Heavy and Light Chains on a ParB/Sulfiredoxin Domain: A Mutation-by-Mutation Account

The target was the ParB/Sulfiredoxin domain-containing protein from Wellingtonvirus, and the binder was an antibody Fv with a heavy and a light chain.

Target sequence: MSQSELAAYAESYRSDNNDGSEFFFPAHEGHWEERVLHPSDFSDLWSTSAEAREYLEAEIRMRVKDELPHADFVDMLRHGVKCAVIATCINGRYRLWDGHHRVATAIIRNEPITAVVGYRCLSQVI

Starting design, heavy and light chains: VH: EVQLVESGGGLVQPGGSLRLSCAASGYSISDYNIHWVRQAPGKGLEWVGYNFLLVDYSNYNEKFKGRFTISSDKSKNTAYLQMNSLRAEDTAVYYCSRAHPPTYFDYWGQGTLVTVSS VL: DIQMTQSPSSLSASVGDRVTITCRASQAINNKLAWYQQKPGKAPKLLIYSASNLQTGVPSRFSGSGSGTDFTLTISSLQPEDFATYYCQEEKSSTVTFGQGTKVEIK

The predicted pose of the binder on its target:
Amino acid sequence: MSQSELAAYAESYRSDNNDGSEFFFPAHEGHWEERVLHPSDFSDLWSTSAEAREYLEAEIRMRVKDELPHADFVDMLRHGVKCAVIATCINGRYRLWDGHHRVATAIIRNEPITAVVGYRCLSQVI
Amino acid sequence: EVQLVESGGGLVQPGGSLRLSCAASGYSISDYNIHWVRQAPGKGLEWVGYNFLLVDYSNYNEKFKGRFTISSDKSKNTAYLQMNSLRAEDTAVYYCSRAHPPTYFDYWGQGTLVTVSS
Amino acid sequence: DIQMTQSPSSLSASVGDRVTITCRASQAINNKLAWYQQKPGKAPKLLIYSASNLQTGVPSRFSGSGSGTDFTLTISSLQPEDFATYYCQEEKSSTVTFGQGTKVEIK
Repeated sequence: MSQSELAAYAESYRSDNNDGSEFFFPAHEGHWEERVLHPSDFSDLWSTSAEAREYLEAEIRMRVKDELPHADFVDMLRHGVKCAVIATCINGRYRLWDGHHRVATAIIRNEPITAVVGYRCLSQVI
Repeated sequence: EVQLVESGGGLVQPGGSLRLSCAASGYSISDYNIHWVRQAPGKGLEWVGYNFLLVDYSNYNEKFKGRFTISSDKSKNTAYLQMNSLRAEDTAVYYCSRAHPPTYFDYWGQGTLVTVSS
Repeated sequence: DIQMTQSPSSLSASVGDRVTITCRASQAINNKLAWYQQKPGKAPKLLIYSASNLQTGVPSRFSGSGSGTDFTLTISSLQPEDFATYYCQEEKSSTVTFGQGTKVEIK
């Protein structure tokens, strides 16, 4: 995908989990690339794979209790994550714009995950 | 109060099958997972696996994958361990235990003995 | 998988002694460690969770400390009912690993 295609794709998710930090910037202000990331890249989200598992299981318990859809979580647990997540990177640290359940699943399965990763301007990336 | 009671242990020949039960009371097994842990005579504790019953997802110690199946029945508040293709080294006391998040075991059953011998 | 190594494998002690058991993880597990007591013919009993939190109903002579890879269970004044085997367990992985156990015997 081109830089402009990646930026447009990421922009549609910028508001979903925005915490107001420097990790959340207009996508056109960043440089985007497709990467393969590993569970260790997300240590800022969960300190252990057991915590990632409990995050996902707690979400499923809540959705079952509230009669909300949850079948895609079951599919991911059984077959692995298929869709790329969206993240930004500053000084080797990652923050997700989208894909918390997918990252938790990748951690539980101890598998790499594909990501669209953004870096804010060349001086910030370096 | 919270109680777990294993049953179904006994003597079985190598290559045979056995199903263990873990009846829970005092809480719902849909709220806290039940894990299976075994202990061979004179040996330490060895995790077998668990089942997340709401979506029937299970995870196992790799050495048992394919031979052991963990399942749950919410209506009976009971977990099961189906053991197939049993071997002499599967001789052990089998415990079920309740996992408190993230993963520590706050309640245990008294165990049921499985003896695999010809 | 995370390997859990306990030391010593066994020890002999008298009533009233201070007893220390250590557990080492093959990789960092933060504070994600539990301790269990098991008496002959009985199921394990949870003593400590998250390295240092005493489970309800466990006597205050039991304490846990450590973080990262090195953890300690301490019994400040050993009682006759404390002669047992003690196990550590990492809480970090989506699988579960126990230490090999430490048997505490009467001297």

The structures and binding outcomes described here all came from a structure prediction model; none was measured in a laboratory. Residues are numbered sequentially along each chain.

1. The first trial paired heavy N33L + light S94R. Heavy Asn33, in CDR-H1, hydrogen-bonded to target Glu57 and Arg61. Light Ser94, in CDR-L3, used its backbone to hydrogen-bond to target Ser49. The pair was predicted to destabilize the complex severely, so the starting design remained the working design. No reliable placement of the variant emerged, so there were no new contacts to read. One likely factor is that leucine's side chain cannot hydrogen-bond, leaving Glu57 and Arg61 without their polar partner.

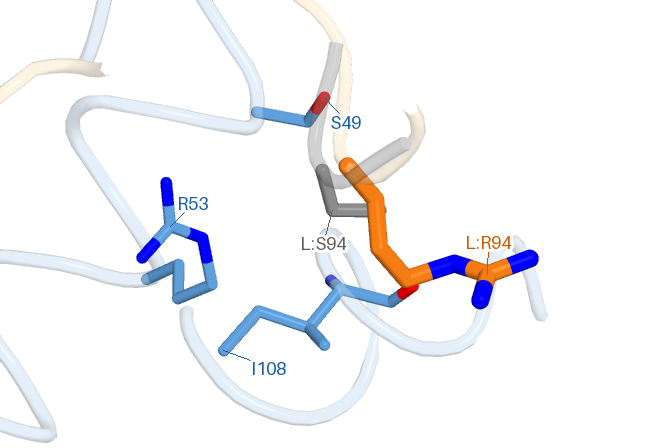
Close-up of light S94R laid onto the earlier design's pose, with the old side chain in gray, the new one in orange and target residues Ser49, Arg53 and Ile108 in blue. In every panel, a dashed line is a polar contact in that particular model; only those that persist from model to model count as bonds in the text.

2. Next came heavy P102L + light S94V. Heavy Pro102, in CDR-H3, packed against target Ala50 and made a backbone hydrogen bond to Arg53; light Ser94 still had its backbone bond to Ser49. Predicted affinity was higher, and the double mutant became the working design. Heavy Leu102 kept only a slight contact, with Glu51. Light Val94 did more: its backbone hydrogen-bonded to both Ser49 and Arg53, and its side chain packed on the same two residues. The added nonpolar contact at light 94 may have helped, though the two mutations were not separated.

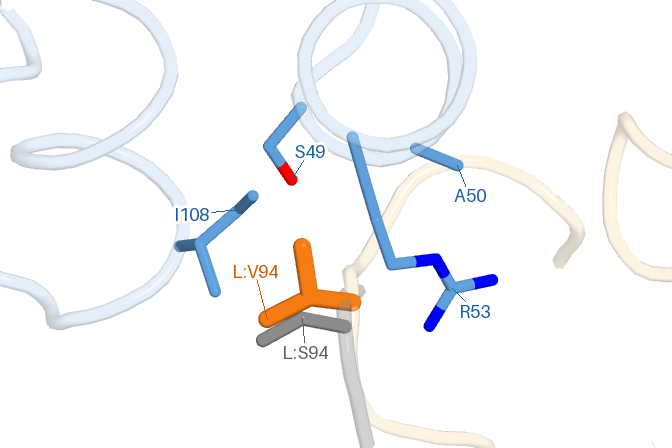
Close-up of light S94V, with target residues Ser49, Ala50, Arg53 and Ile108.

3. The third trial combined heavy N33L + heavy F52W. Asn33 hydrogen-bonded to Glu57 and Arg61, while Phe52, in CDR-H2, lay against Glu57, Ile60 and Arg61. The predicted effect was negative, and the working design stood. Leu33 now packed on Arg53. Trp52 reached Arg53, Leu56, Glu57, Leu77 and Ile108, and hydrogen-bonded to Glu57. In exchange, heavy Tyr50 lost its packing on Arg53 and its hydrogen bond to Glu57, and heavy Thr103 lost its hydrogen bond to Arg53. A plausible reading is that the extra packing did not repay the lost polar contacts.

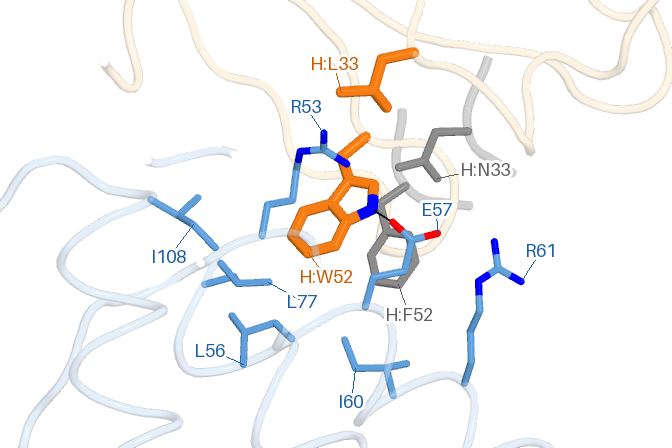
Close-up of heavy N33L and heavy F52W, with target residues Arg53, Leu56, Glu57, Ile60, Arg61, Leu77 and Ile108.

4. Heavy Y50L + heavy F52N followed, both in CDR-H2. Tyr50 packed on target Arg53 and hydrogen-bonded to Glu57; Phe52 covered Glu57, Ile60 and Arg61. This combination was predicted to diminish binding drastically and was not carried forward. The model could not settle on a placement, so the new contacts are unknown. Both substitutions removed an aromatic ring, and Y50L also removed a hydroxyl group, which probably left this patch poorly filled.

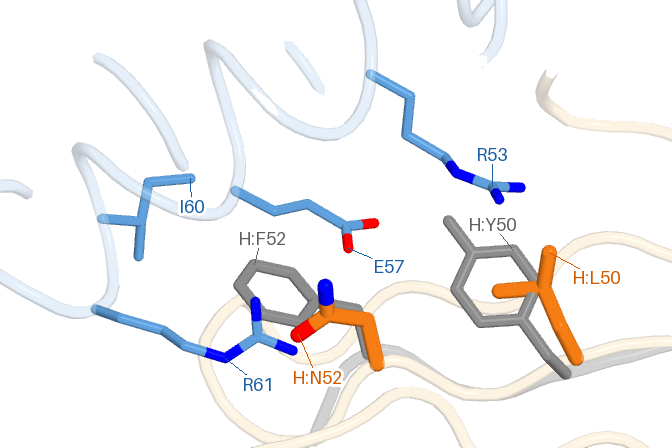
Close-up of heavy Y50L and heavy F52N laid onto the earlier design's pose, with target residues Arg53, Glu57, Ile60 and Arg61.

5. The mutations here were heavy Y32D + heavy P101R. Tyr32, in CDR-H1, was only marginally in contact with target Arg61, and Pro101, in CDR-H3, packed on Glu54. Binding was predicted to be essentially unchanged, so the working design was kept. Asp32 stayed at the margin of Arg61, Arg101 formed a salt bridge with Glu54, and the backbone of heavy Asp31 picked up a hydrogen bond to Arg61. The contacts do not explain why these apparent gains brought no predicted benefit.

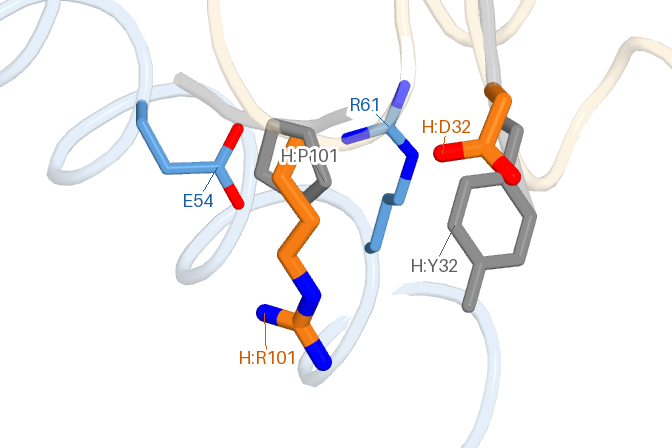
Close-up of heavy Y32D and heavy P101R, with target residues Glu54 and Arg61.

6. Heavy F52W returned, this time with heavy D56E. Phe52 still packed on Glu57, Ile60 and Arg61, while Asp56, also in CDR-H2, had only a faint contact with target Arg78. The pair was predicted to destabilize the complex strongly, and the working design did not change. No dependable arrangement was found for either new side chain. Tryptophan is bulkier than phenylalanine and may have fitted this site poorly, but the longer acidic side chain at 56 could also have contributed.

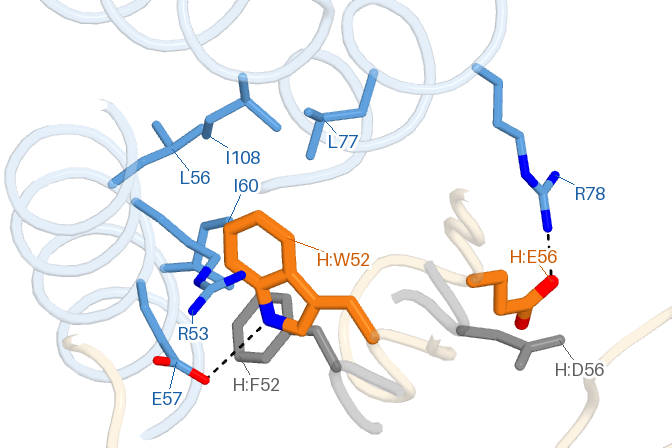
Close-up of heavy F52W and heavy D56E, with target residues Arg53, Leu56, Glu57, Ile60, Leu77, Arg78 and Ile108.

7. This trial joined heavy Y57F + light V94S. Tyr57, in CDR-H2, packed on target Leu77 and Ile108. Light Val94 packed on Ser49 and Arg53 and hydrogen-bonded to both through its backbone. Predicted affinity was lower, and neither mutation was kept. Phe57 held on to Leu77 alone. Ser94 retained the backbone bond to Ser49 and gained a side-chain hydrogen bond to the backbone of Ile108, while heavy Asp31 gained a backbone bond to Arg61. The loss of nonpolar packing at light 94 may have mattered more than the new polar contacts.

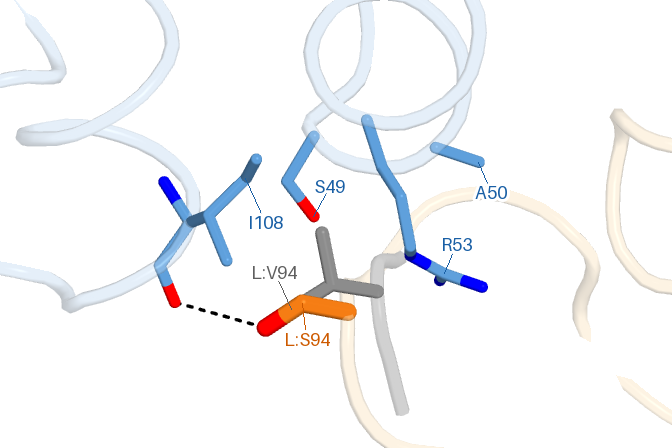
Close-up of light V94S, with target residues Ser49, Ala50, Arg53 and Ile108.

8. The eighth trial was in CDR-L1, with light N30E + light K32H. The Asn30 side chain hydrogen-bonded to the backbone of target Ser47; Lys32 packed on Thr48 and formed a salt bridge with Glu51. The model predicted no meaningful shift in binding, and the working design carried on. Glu30 was left with a slight contact to Ser47, and His32 kept the packing on Thr48 but not the salt bridge. Perhaps these polar contacts added little overall; the contacts alone cannot settle it.

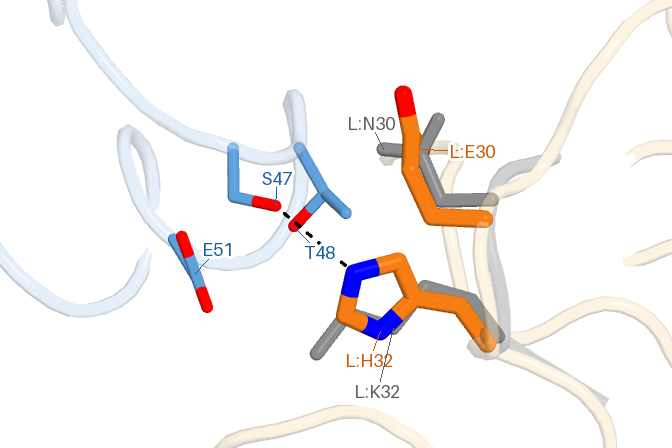
Close-up of light N30E and light K32H, with target residues Ser47, Thr48 and Glu51.

9. Heavy F52W was tried again, now beside heavy Y57V. Phe52 had its usual packing on Glu57, Ile60 and Arg61, and Tyr57 sat against Leu77 and Ile108. A large loss of affinity was predicted, leaving the working design in place. Once more the model gave no trustworthy placement, so no new contacts can be described. The larger ring at 52 and the smaller, non-aromatic side chain at 57 may together have upset the packing, but neither can be blamed alone.

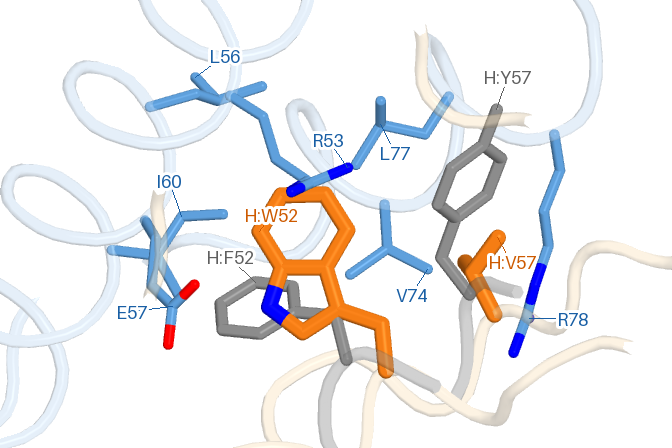
Close-up of heavy F52W and heavy Y57V, with target residues Arg53, Leu56, Glu57, Ile60, Val74, Leu77 and Arg78.

10. Two threonines came in with heavy P101T + light V94T. Pro101 packed on Glu54; light Val94 packed on Ser49 and Arg53, with backbone hydrogen bonds to both. The combination was predicted to diminish binding and was set aside. Thr101 still packed on Glu54. Thr94 packed on Ser49, Arg53 and Ile108, but its backbone bonded only to Arg53, and heavy Tyr50 lost its packing on Arg53. Threonine is close to valine in size but more polar, which may have suited light 94 less well.

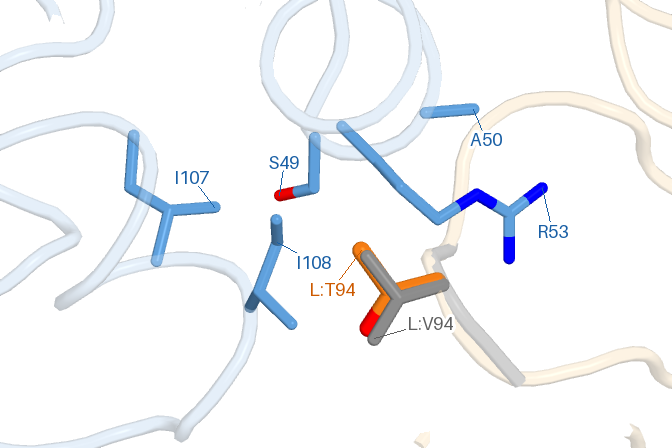
Close-up of light V94T, with target residues Ser49, Ala50, Arg53, Ile107 and Ile108.

11. Heavy Y57F reappeared, paired with light K92G. Tyr57 packed on Leu77 and Ile108. Light Lys92, in CDR-L3, packed on Thr48 and made backbone hydrogen bonds with Ser49 and Ala50. The predicted effect was positive, and both mutations entered the working design. Phe57 kept both packing partners, and Gly92 kept backbone bonds with Ser49 and Ala50 while giving up the side-chain packing on Thr48. Light Val94 lost its packing on Arg53. The tyrosine hydroxyl and the lysine side chain were evidently dispensable in the model, but the contacts do not show where the gain arose.

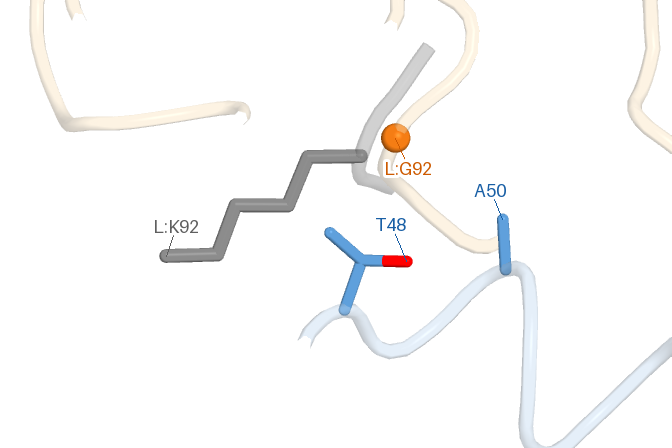
Close-up of light K92G, with target residues Thr48 and Ala50.

12. The next pair was heavy S28T + light E91A. Ser28, in CDR-H1, had no steady contact with the target, and light Glu91, in CDR-L3, only grazed Ala50. The pair was predicted to stabilize the complex, and it was carried forward. Neither new side chain gained a direct contact of note. Elsewhere, heavy Asn59 hydrogen-bonded to the backbone of Ile108, the backbone of heavy Pro101 to Arg53, and light Asn30 to Glu51. Light Lys32 lost its salt bridge with Glu51, and Gly92 its backbone bond with Ser49. Removing a negative charge near the acidic Glu51 may have helped.

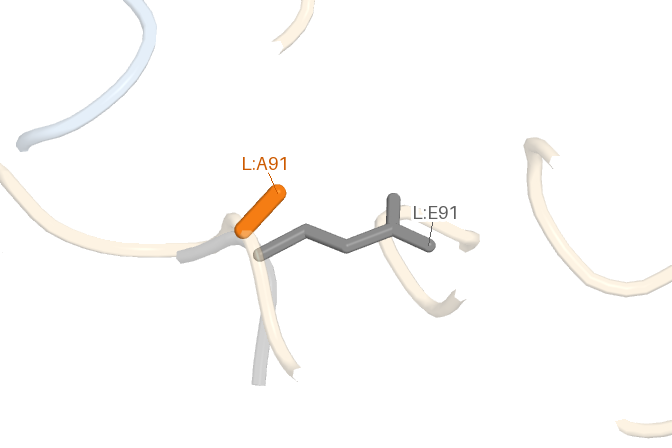
Close-up of light E91A, with no target residue close enough to be drawn.

13. Then came heavy N33S + light G92E. Asn33 hydrogen-bonded to Glu57 and Arg61, and Gly92 had slight contacts with Thr48, Ser49 and Ala50. Predicted affinity was far lower, and the working design was retained. Ser33 had only weak contact with Glu57 and Arg61. Glu92 packed on Thr48 and made backbone hydrogen bonds with Ser49 and Ala50, and light Lys32 regained its salt bridge with Glu51. Serine's shorter side chain probably could not replace asparagine's hydrogen bonds, though Glu92 may share the blame.

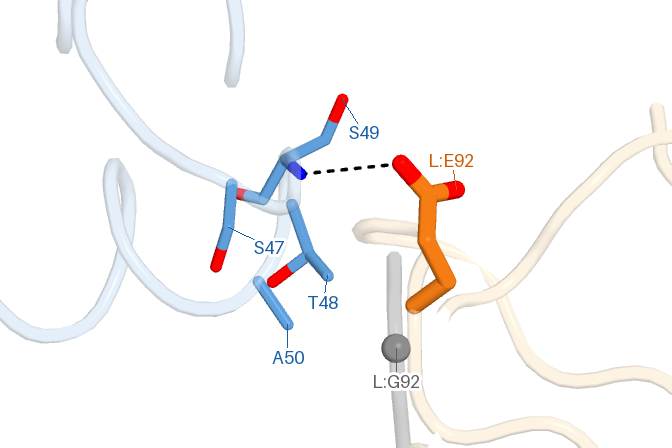
Close-up of light G92E, with target residues Ser47, Thr48, Ser49 and Ala50.

14. Heavy F52I + heavy N59F was the following trial. Phe52 packed on Glu57, Ile60 and Arg61, and the Asn59 side chain hydrogen-bonded to the backbone of Ile108. The pair was predicted to destabilize the complex, and the working design survived. Ile52 touched only Glu57, and Phe59 packed on Ile108 in place of the hydrogen bond. Heavy Phe57 shifted its packing from Ile108 to Arg78, and heavy Pro101 lost its backbone bond to Arg53. The smaller, non-aromatic isoleucine probably covered less of the surface at 52.

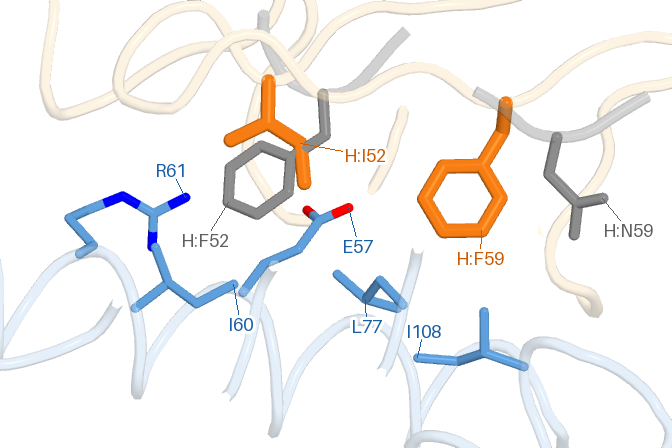
Close-up of heavy F52I and heavy N59F, with target residues Glu57, Ile60, Arg61, Leu77 and Ile108.

That was the last trial. The best design overall was the one reached in trial 12, carrying heavy S28T + Y57F + P102L and light E91A + K92G + S94V. Its predicted affinity was far higher than that of the starting design.

Final design, heavy and light chains: VH: EVQLVESGGGLVQPGGSLRLSCAASGYTISDYNIHWVRQAPGKGLEWVGYNFLLVDFSNYNEKFKGRFTISSDKSKNTAYLQMNSLRAEDTAVYYCSRAHPLTYFDYWGQGTLVTVSS VL: DIQMTQSPSSLSASVGDRVTITCRASQAINNKLAWYQQKPGKAPKLLIYSASNLQTGVPSRFSGSGSGTDFTLTISSLQPEDFATYYCQEAGSVTVTFGQGTKVEIK

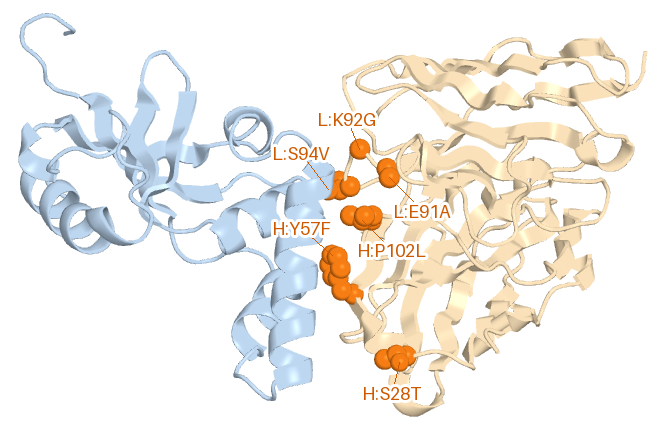
The whole final complex, with the target in pale blue, the binder in pale orange and the side chains that differ from the start as orange spheres.

What does this target want from a binder? The predictions favor a mix of aromatic and polar side chains on the heavy chain. Position 52 wants phenylalanine against Glu57, Ile60 and Arg61: tryptophan, asparagine and isoleucine all appeared only in losing pairs. Position 33 wants asparagine for Glu57 and Arg61, since leucine and serine fared badly in every pairing. Tyr50 is worth keeping for its bond to Glu57, although its one replacement was tested alongside F52N. Phenylalanine at 57 suits Leu77 and Ile108, and Asn59 can reach the backbone of Ile108.

On the light chain, the predictions favor valine at 94, near Ser49 and Ile108; arginine, serine and threonine were each introduced there only in losing pairs. Glycine at 92 and alanine at 91 came with gains, so bulk or charge at those positions seems unnecessary. Light 30 and 32 tolerated change together. What to avoid, above all, is replacing the phenylalanine at heavy 52 or giving up the hydrogen bonds of heavy 33. Because every trial changed two residues at once, these remain preferences for single positions, not proofs.